# Reading a minibinder interface on the ribonuclease P protein component

An arginine projects from a strand of the ribonuclease P protein component, offering a binder both a positive charge and a long flank to lean against. Around it, aromatic side chains and proline-bearing loops help form the site for a 63-residue minibinder. Every structure here is a prediction, and every verdict on binding is computed from those structures, not measured.

Target sequence: MTKERFVTQNCKPSAANPDYSFPKQFRLLRSGDFRRVYRDGMRVSGPLFLAFCCRRAEDGPPRAGITVPRSLGKAVIRNRIKRRMREAIRHEIRALAPGWDVVFNPRAAVLTAPFERLRREVRRVFERCNASSSES

Starting binder: QNYGGYSEKLIKETTQDIYDFVRERGVNVSKKVTDSYFRMFLKYGVKLKTAIDHSKDILLGDQ

This is the structural model for those sequences.
Amino acid sequence: MTKERFVTQNCKPSAANPDYSFPKQFRLLRSGDFRRVYRDGMRVSGPLFLAFCCRRAEDGPPRAGITVPRSLGKAVIRNRIKRRMREAIRHEIRALAPGWDVVFNPRAAVLTAPFERLRREVRRVFERCNASSSES
Amino acid sequence: QNYGGYSEKLIKETTQDIYDFVRERGVNVSKKVTDSYFRMFLKYGVKLKTAIDHSKDILLGDQ
């Protein structure tokens, strides 16, 4: 879905319309942050992607990023994978606890997986992050 | 592009080793795709061993 919209101060979704937007505050964008997550992150493997999960030092909203290597396909294919991943993350990101950074490396199976399965697998990663924070 | 400052010779030899490793385990991917994942991790600045391990993990999980 589009984007974003533009939410002014004191403007929130109604109780009957959950906010599934993916605003910039939930996006991992800087290469230094990707590097840290790849260096230090907990790996969570699954049939649709490999994920790396890292609790960062500073507080703040949960963030997610996606990387798709060039040789996985032509630009149209890579953009479709990225779009499907962003859409699934958009639905689930608010379930991820604050302070978590997660990087997804999608597999080609993302192209054809049922969208609800993709969402479920994304949510499973976020639940693993949350559980690791509450234990010990 | 900068792939962690490693020589092209080392990168190519390491790509071959990763490719052979995953092929022996039944993974049907090209060496080009293997190289692309490996270089992606190196570009983000992880250590060589970490880049190898991550590449193996994502490629083996593609089964």
């Amino acid at each position: 879905m589009t984007k974003e919209r533009f939410v002014t101060q004191n403007c929130k979704p109604s109780a009957a319309n959950p906010d599934y937007s993916f605003p910039k505050q939930f996006r991992l964008l800087r290469s230094g942050d990707f590097r840290r997550v790849y260096r230090d992150g907990m790996r969570v493997s699954g049939p649709l992607f490999l994920a790396f999960c890292c609790r960062r030092a500073e507080d703040g909203p949960p963030r997610a990023g996606i990387t798709v290597p060039r040789s996985l396909g032509k630009a149209v294919i890579r953009n479709r994978i990225k779009r499907r991943m962003r859409e699934a993350i958009r639905h689930e990101i608010r379930a991820l606890a604050p302070g978590w950074d997660v990087v997804f490396n999608p597999r080609a199976a993302v192209l054809t997986a049922p969208f609800e399965r993709l969402r479920r697998e994304v949510r499973r990663v976020f639940e693993r992050c949350n559980a690791s924070s509450s234990e010990s | 592009q900068n792939y962690g400052g490693y020589s092209e010779k080392l990168i190519k030899e390491t790509t071959q080793d990763i490719y052979d490793f995953v092929r022996e385990r039944g993974v049907n991917v090209s060496k080009k795709v293997t190289d692309s994942y490996f270089r992606m991790f190196l570009k983000y600045g992880v250590k060589l061993k970490t880049a190898i391990d991550h590449s193996k993990d994502i490629l083996l999980g593609d089964q």

Each mutant is compared with the parent sequence, meaning the best design so far. Replacements are always in the binder.

## 1. H54F

Binder H54 lies against target R43 and F52 and hydrogen-bonds to the backbone of target Y38. What happens when phenylalanine takes its place?

Predicted binding is much stronger, and H54F enters the parent sequence. The hydrogen bond goes but the packing stays, suggesting that a nonpolar ring suits this spot. Nearby, binder D53 gains a salt bridge to target R43, and binder D57 a hydrogen bond to target S45.

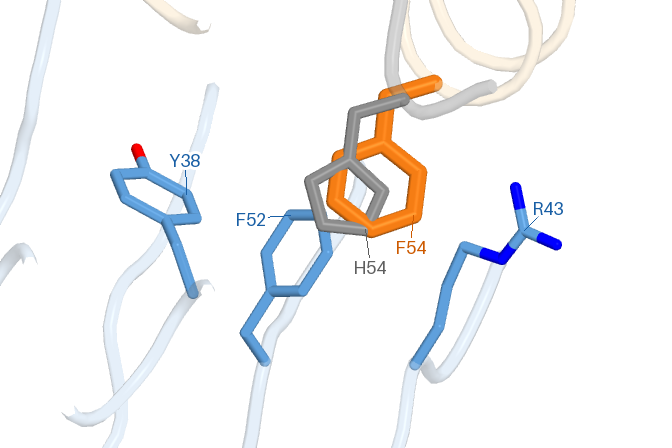
H54F beside target Y38, R43 and F52, with the old side chain gray, the new one orange and target residues blue. In every panel, a dashed line is a polar contact in that particular model; the discussion ignores those that don't recur across predictions.

## 2. Y44E

Binder Y44 touches target S31, F34, R35, Y38 and T67. How does glutamate fare here?

Computed binding goes down sharply, and the mutant cannot be placed reliably on the target. A small, charged side chain is probably a poor substitute for a broad ring among aromatic neighbors.

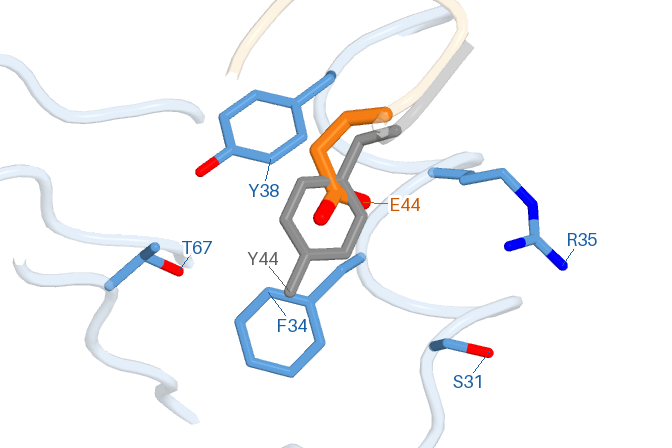
Y44E with target S31, F34, R35, Y38 and T67.

## 3. D57W

Binder D57 forms a salt bridge with target R43, hydrogen-bonds to S45, touches L50 and bonds through its backbone to R107. What does tryptophan do in its place?

This mutant is a far poorer predicted binder, with no dependable model of the complex. Lost charge pairing, added bulk or both could be responsible.

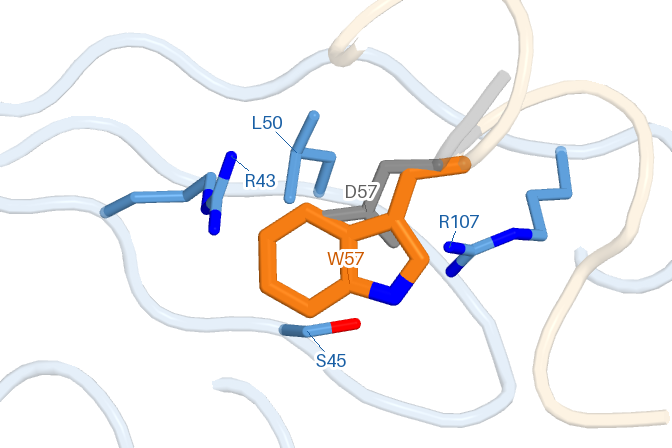
D57W with target R43, S45, L50 and R107.

## 4. D62M

Near the binder's C-terminus, D62 only grazes target R107, A108 and A109. Does methionine make a difference?

The modelled interaction gets stronger, so D62M is kept. M62 settles against target R107, plausibly because a flexible, nonpolar chain can follow the hydrocarbon part of an arginine.

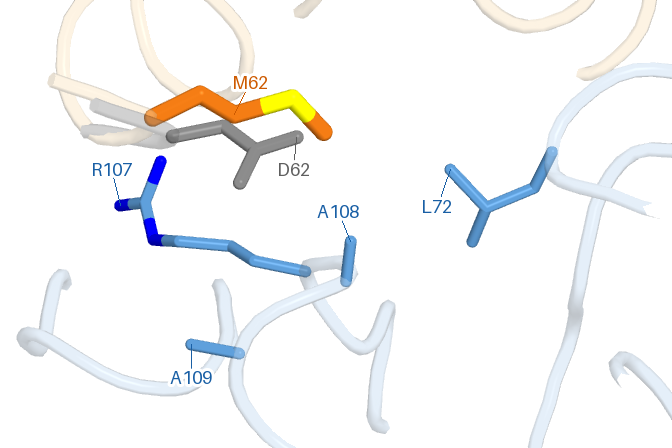
D62M near target L72, R107, A108 and A109.

## 5. F41Y

On the binder's second helix, F41 meets target Y38, F52 and N105. What comes of adding a hydroxyl to its ring?

Computed binding goes up, and F41Y is carried forward. Y41 keeps those neighbors and adds a hydrogen bond to target N105. Gaining a polar partner without giving up packing is the likely benefit.

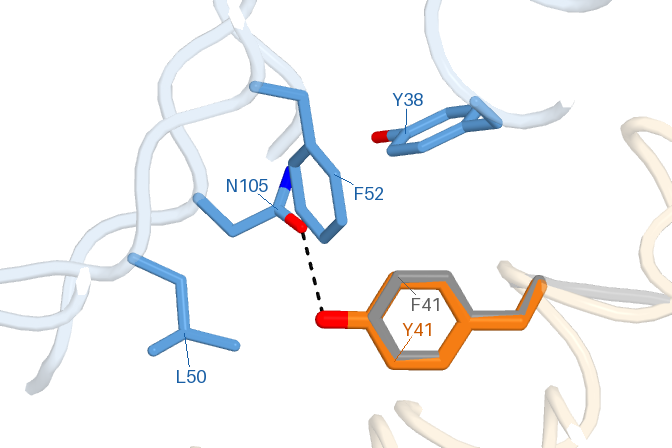
F41Y among target Y38, L50, F52 and N105.

## 6. S36Y/D57V

Binder S36 hydrogen-bonds to the target backbone at R70 and S71, while binder D57 pairs with target R43. What if they become tyrosine and valine?

Predicted binding is much weaker, and the binder's placement is uncertain. Valine cannot form the salt bridge and tyrosine may crowd the loop, but their effects cannot be separated.

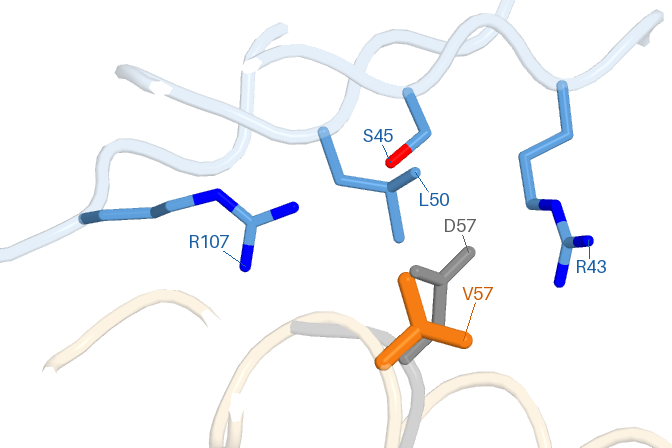
D57V with target R43, S45, L50 and R107.

## 7. V33H/M62D

Binder V33 rests on target L72, and binder M62 on target R107. How do histidine and a return to aspartate compare?

The modelled interaction gets far weaker. H33 still reaches target L72, but D62 hardly meets R107. Undoing the earlier methionine replacement probably contributes, while the histidine's share is unknown.

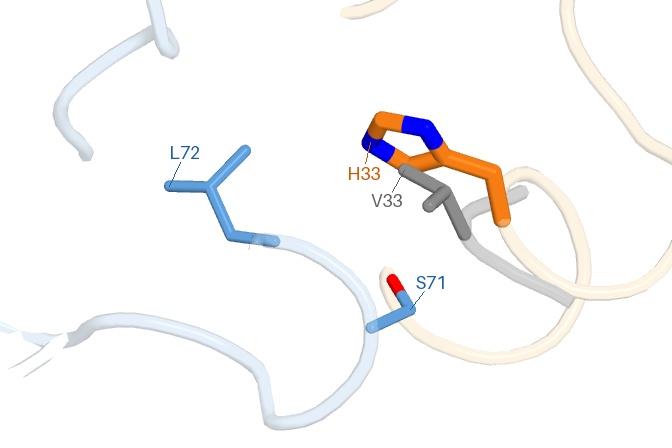
V33H beside target S71 and L72.

## 8. S36L/I58W

Binder S36 bonds to the target loop at R70 and S71, and binder I58 sits among target L50, N105 and R107. What follows when both become larger hydrophobic residues?

The mutant is expected to be a much weaker binder, and no trustworthy arrangement of the complex emerges. Crowding is possible at either position, and this pair alone cannot tell them apart.

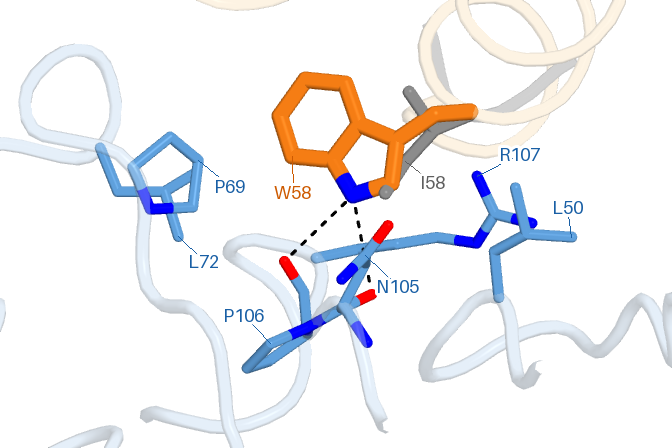
I58W amid target L50, P69, L72, N105, P106 and R107.

## 9. S36L

What does leucine do by itself in place of binder S36, with its hydrogen bonds to target R70 and S71?

Computed binding is about the same, and the parent sequence stays. L36 lies against target P69, S71 and L72, perhaps trading hydrogen bonds for packing. This points to I58W as the main problem in the previous mutant.

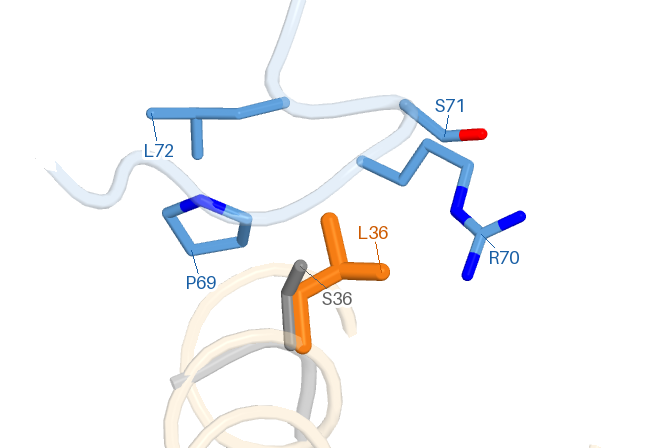
S36L along target P69, R70, S71 and L72.

## 10. F54I

Binder F54 leans on target R43 and F52. How does isoleucine, also nonpolar but branched, compare?

It makes a poorer predicted binder. I54 touches the same partners, so the difference may lie in shape: a flat ring could cover the arginine and its aromatic neighbor more closely.

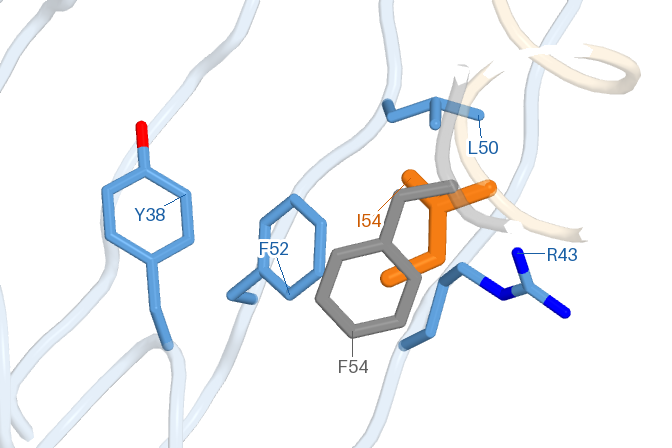
F54I with target Y38, R43, L50 and F52.

## 11. I58L

Binder I58 contacts target L50, N105 and R107, with a backbone hydrogen bond to the last. Does moving its branch point, as leucine does, matter?

Predicted binding is weaker. L58 retains all these contacts, so they do not explain the drop. A subtle change of fit may be involved, as binder S36 also shifts its contacts with the target loop.

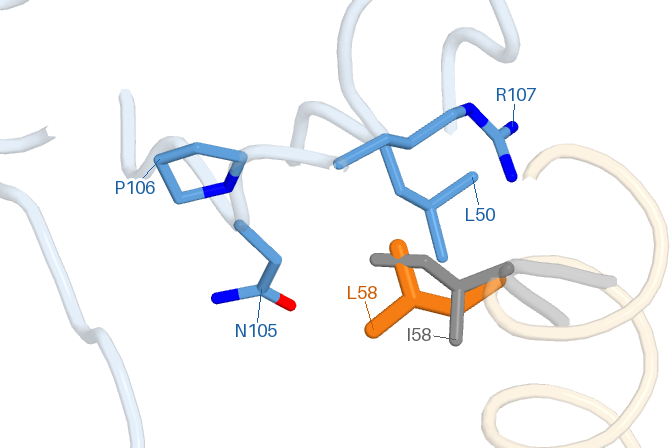
I58L with target L50, N105, P106 and R107.

## 12. Y37F/D53W

Binder Y37 covers target P69 and L72 and hydrogen-bonds to the backbone of P106, while binder D53 forms a salt bridge with target R43. What do phenylalanine and tryptophan bring?

Computed binding goes down. F37 still covers target P69 and L72, and W53 rests on R43, but both polar links disappear. Either loss could account for the result.

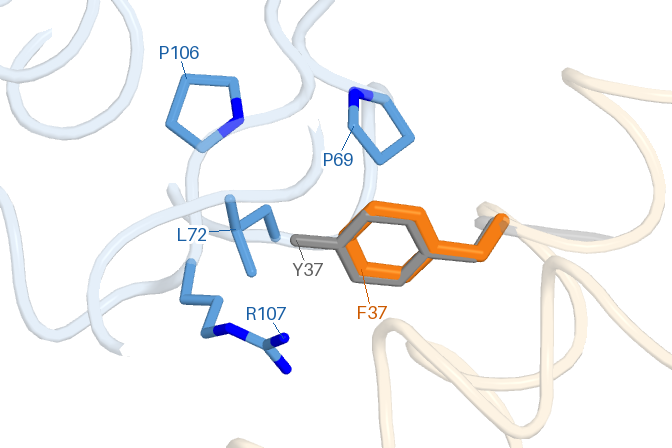
Y37F beside target P69, L72, P106 and R107.

## 13. S36G/D57E

Binder S36 bonds to target R70 and S71, and binder D57 engages target R43, S45, L50 and R107. What if the serine shrinks to glycine and the aspartate lengthens to glutamate?

This is a better predicted binder, and both replacements join the parent sequence. G36 only brushes the target loop, while E57 keeps the salt bridge and now also lies along R43. Binder M40 gains contact with target N105. The longer acid, the extra room by the loop or both may help.

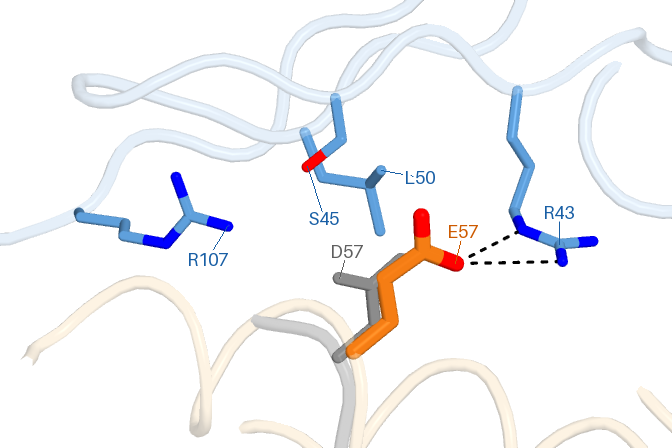
D57E with target R43, S45, L50 and R107.

## 14. D17S

D17, on the binder's first helix, makes no consistent contact with the target. Does serine there change anything?

Predicted binding is essentially unchanged, and the replacement is not kept. S17 finds no steady partner either, as expected of a position away from the interface.

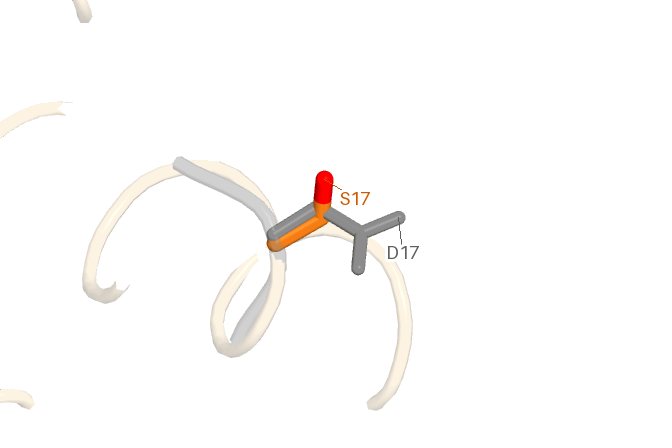
D17S, with no target residue near enough to draw.

## 15. Y44L

In the current parent sequence, Y44 spans target F34, R35, Y38 and T67. How does leucine handle this patch?

The modelled interaction gets much weaker. L44 reaches only target Y38, and binder K43 loses its backbone hydrogen bond to target R35. Together with Y44E, this suggests that the patch needs the breadth of a ring, beyond simple hydrophobicity.

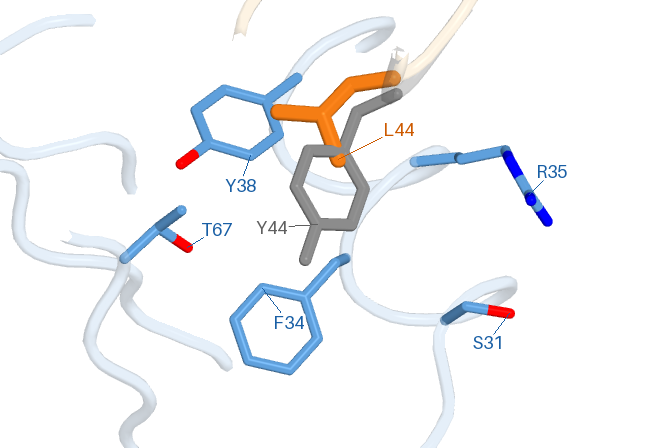
Y44L with target S31, F34, R35, Y38 and T67.

## 16. I58K

Binder I58 nestles against target L50, N105 and R107. What is the effect of a long, flexible lysine?

Computed binding goes down steeply, leaving no reliable bound arrangement. A positive charge is probably costly to bury beside a leucine and close to an arginine.

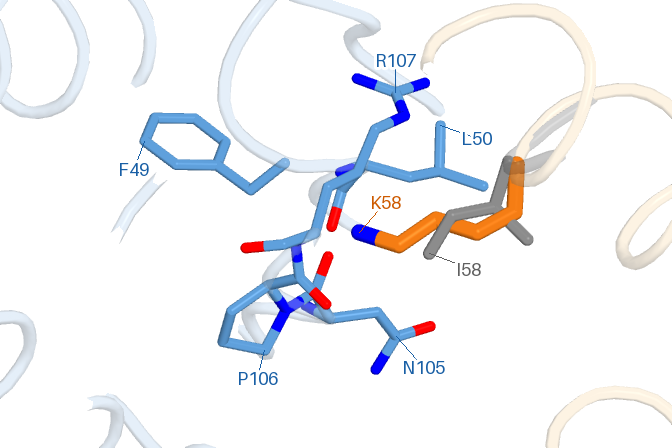
I58K overlaid on the parent's pose, with target F49, L50, N105, P106 and R107.

## 17. Y37W/F54E

Binder Y37 engages target P69, L72 and P106, and binder F54 meets target R43 and F52. What happens with a larger ring at the first position and an acid at the second?

The mutant is expected to be a weaker binder. W37 adds contact with target N105 but loses the hydrogen bond to P106. E54 keeps its neighbors and forms a salt bridge with target R43, which apparently does not offset the pair's costs.

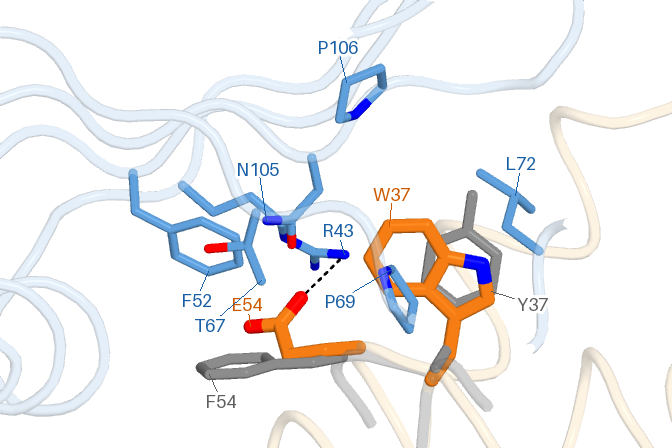
Y37W/F54E with target R43, F52, T67, P69, L72, N105 and P106.

## 18. Y37K

Binder Y37 lays its ring on target P69 and L72 and donates a hydrogen bond to the backbone of P106. How does lysine, another donor, perform?

Predicted binding is far weaker. K37 keeps the hydrogen bond and touches target P69, but loses L72, and binder K32 and V33 lose their hold on the same loop. The hydrogen bond seems insufficient without the ring.

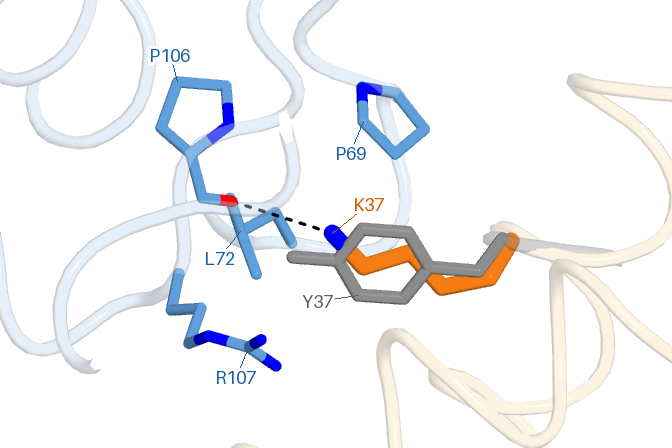
Y37K beside target P69, L72, P106 and R107.

## 19. K32F

Binder K32 touches target S71 and hydrogen-bonds to it through its own backbone. What changes with phenylalanine?

Computed binding holds roughly level, so lysine stays. F32 makes the same contacts, consistent with a position where the backbone matters more than the side chain.

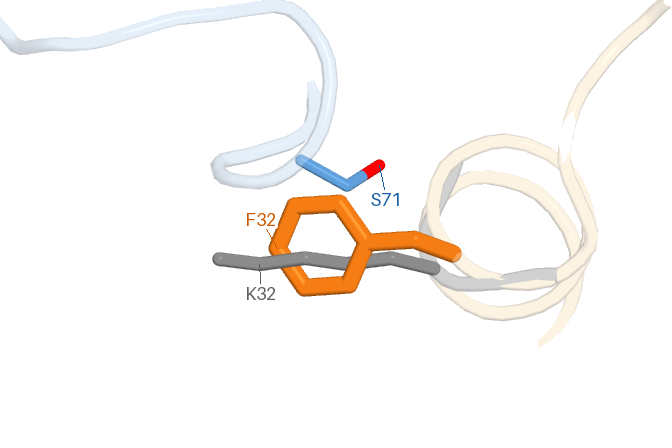
K32F next to target S71.

## What this target wants from a binder

The best design is mutant 13, which carries S36G/F41Y/H54F/D57E/D62M relative to the start. It is a far better predicted binder than the starting design, and its interface is modelled with confidence.

Its sequence: QNYGGYSEKLIKETTQDIYDFVRERGVNVSKKVTDGYFRMYLKYGVKLKTAIDFSKEILLGMQ

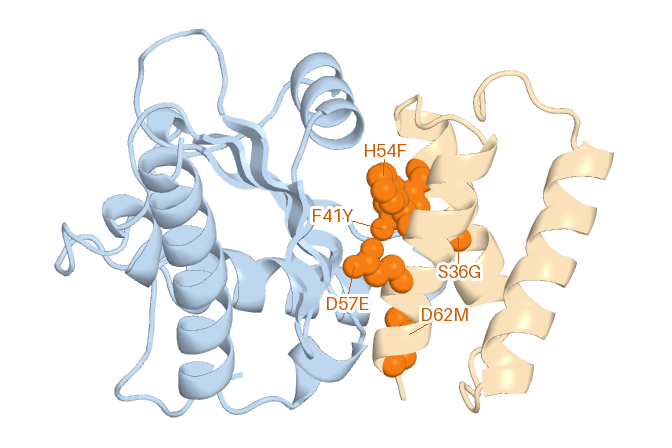
The whole final complex, with the target pale blue, the binder pale orange and side chains that differ from the start as orange spheres.

On the binder's second helix, the predictions favor a run of tyrosines. Y37 covers target P69 and L72 while bonding to the P106 backbone, Y41 combines aromatic packing with a hydrogen bond to target N105, and Y44 spreads across target F34, R35, Y38 and T67. Binder V33, M40 and V46 add nonpolar contacts around them.

On the third helix, they favor phenylalanine at 54 against target R43 and F52, an acid at 57 to pair with R43, isoleucine at 58 beside target L50 and N105, and methionine at 62 along target R107. Binder positions 17, 32 and 36 appear more tolerant, and glycine at 36 is favored in combination with glutamate at 57.

The predictions argue against removing the rings at binder positions 37, 44 and 54, exchanging the acid at 57 for a hydrophobic residue, or altering the shape or charge at 58. Above all, they favor polar links that come with well-fitted packing.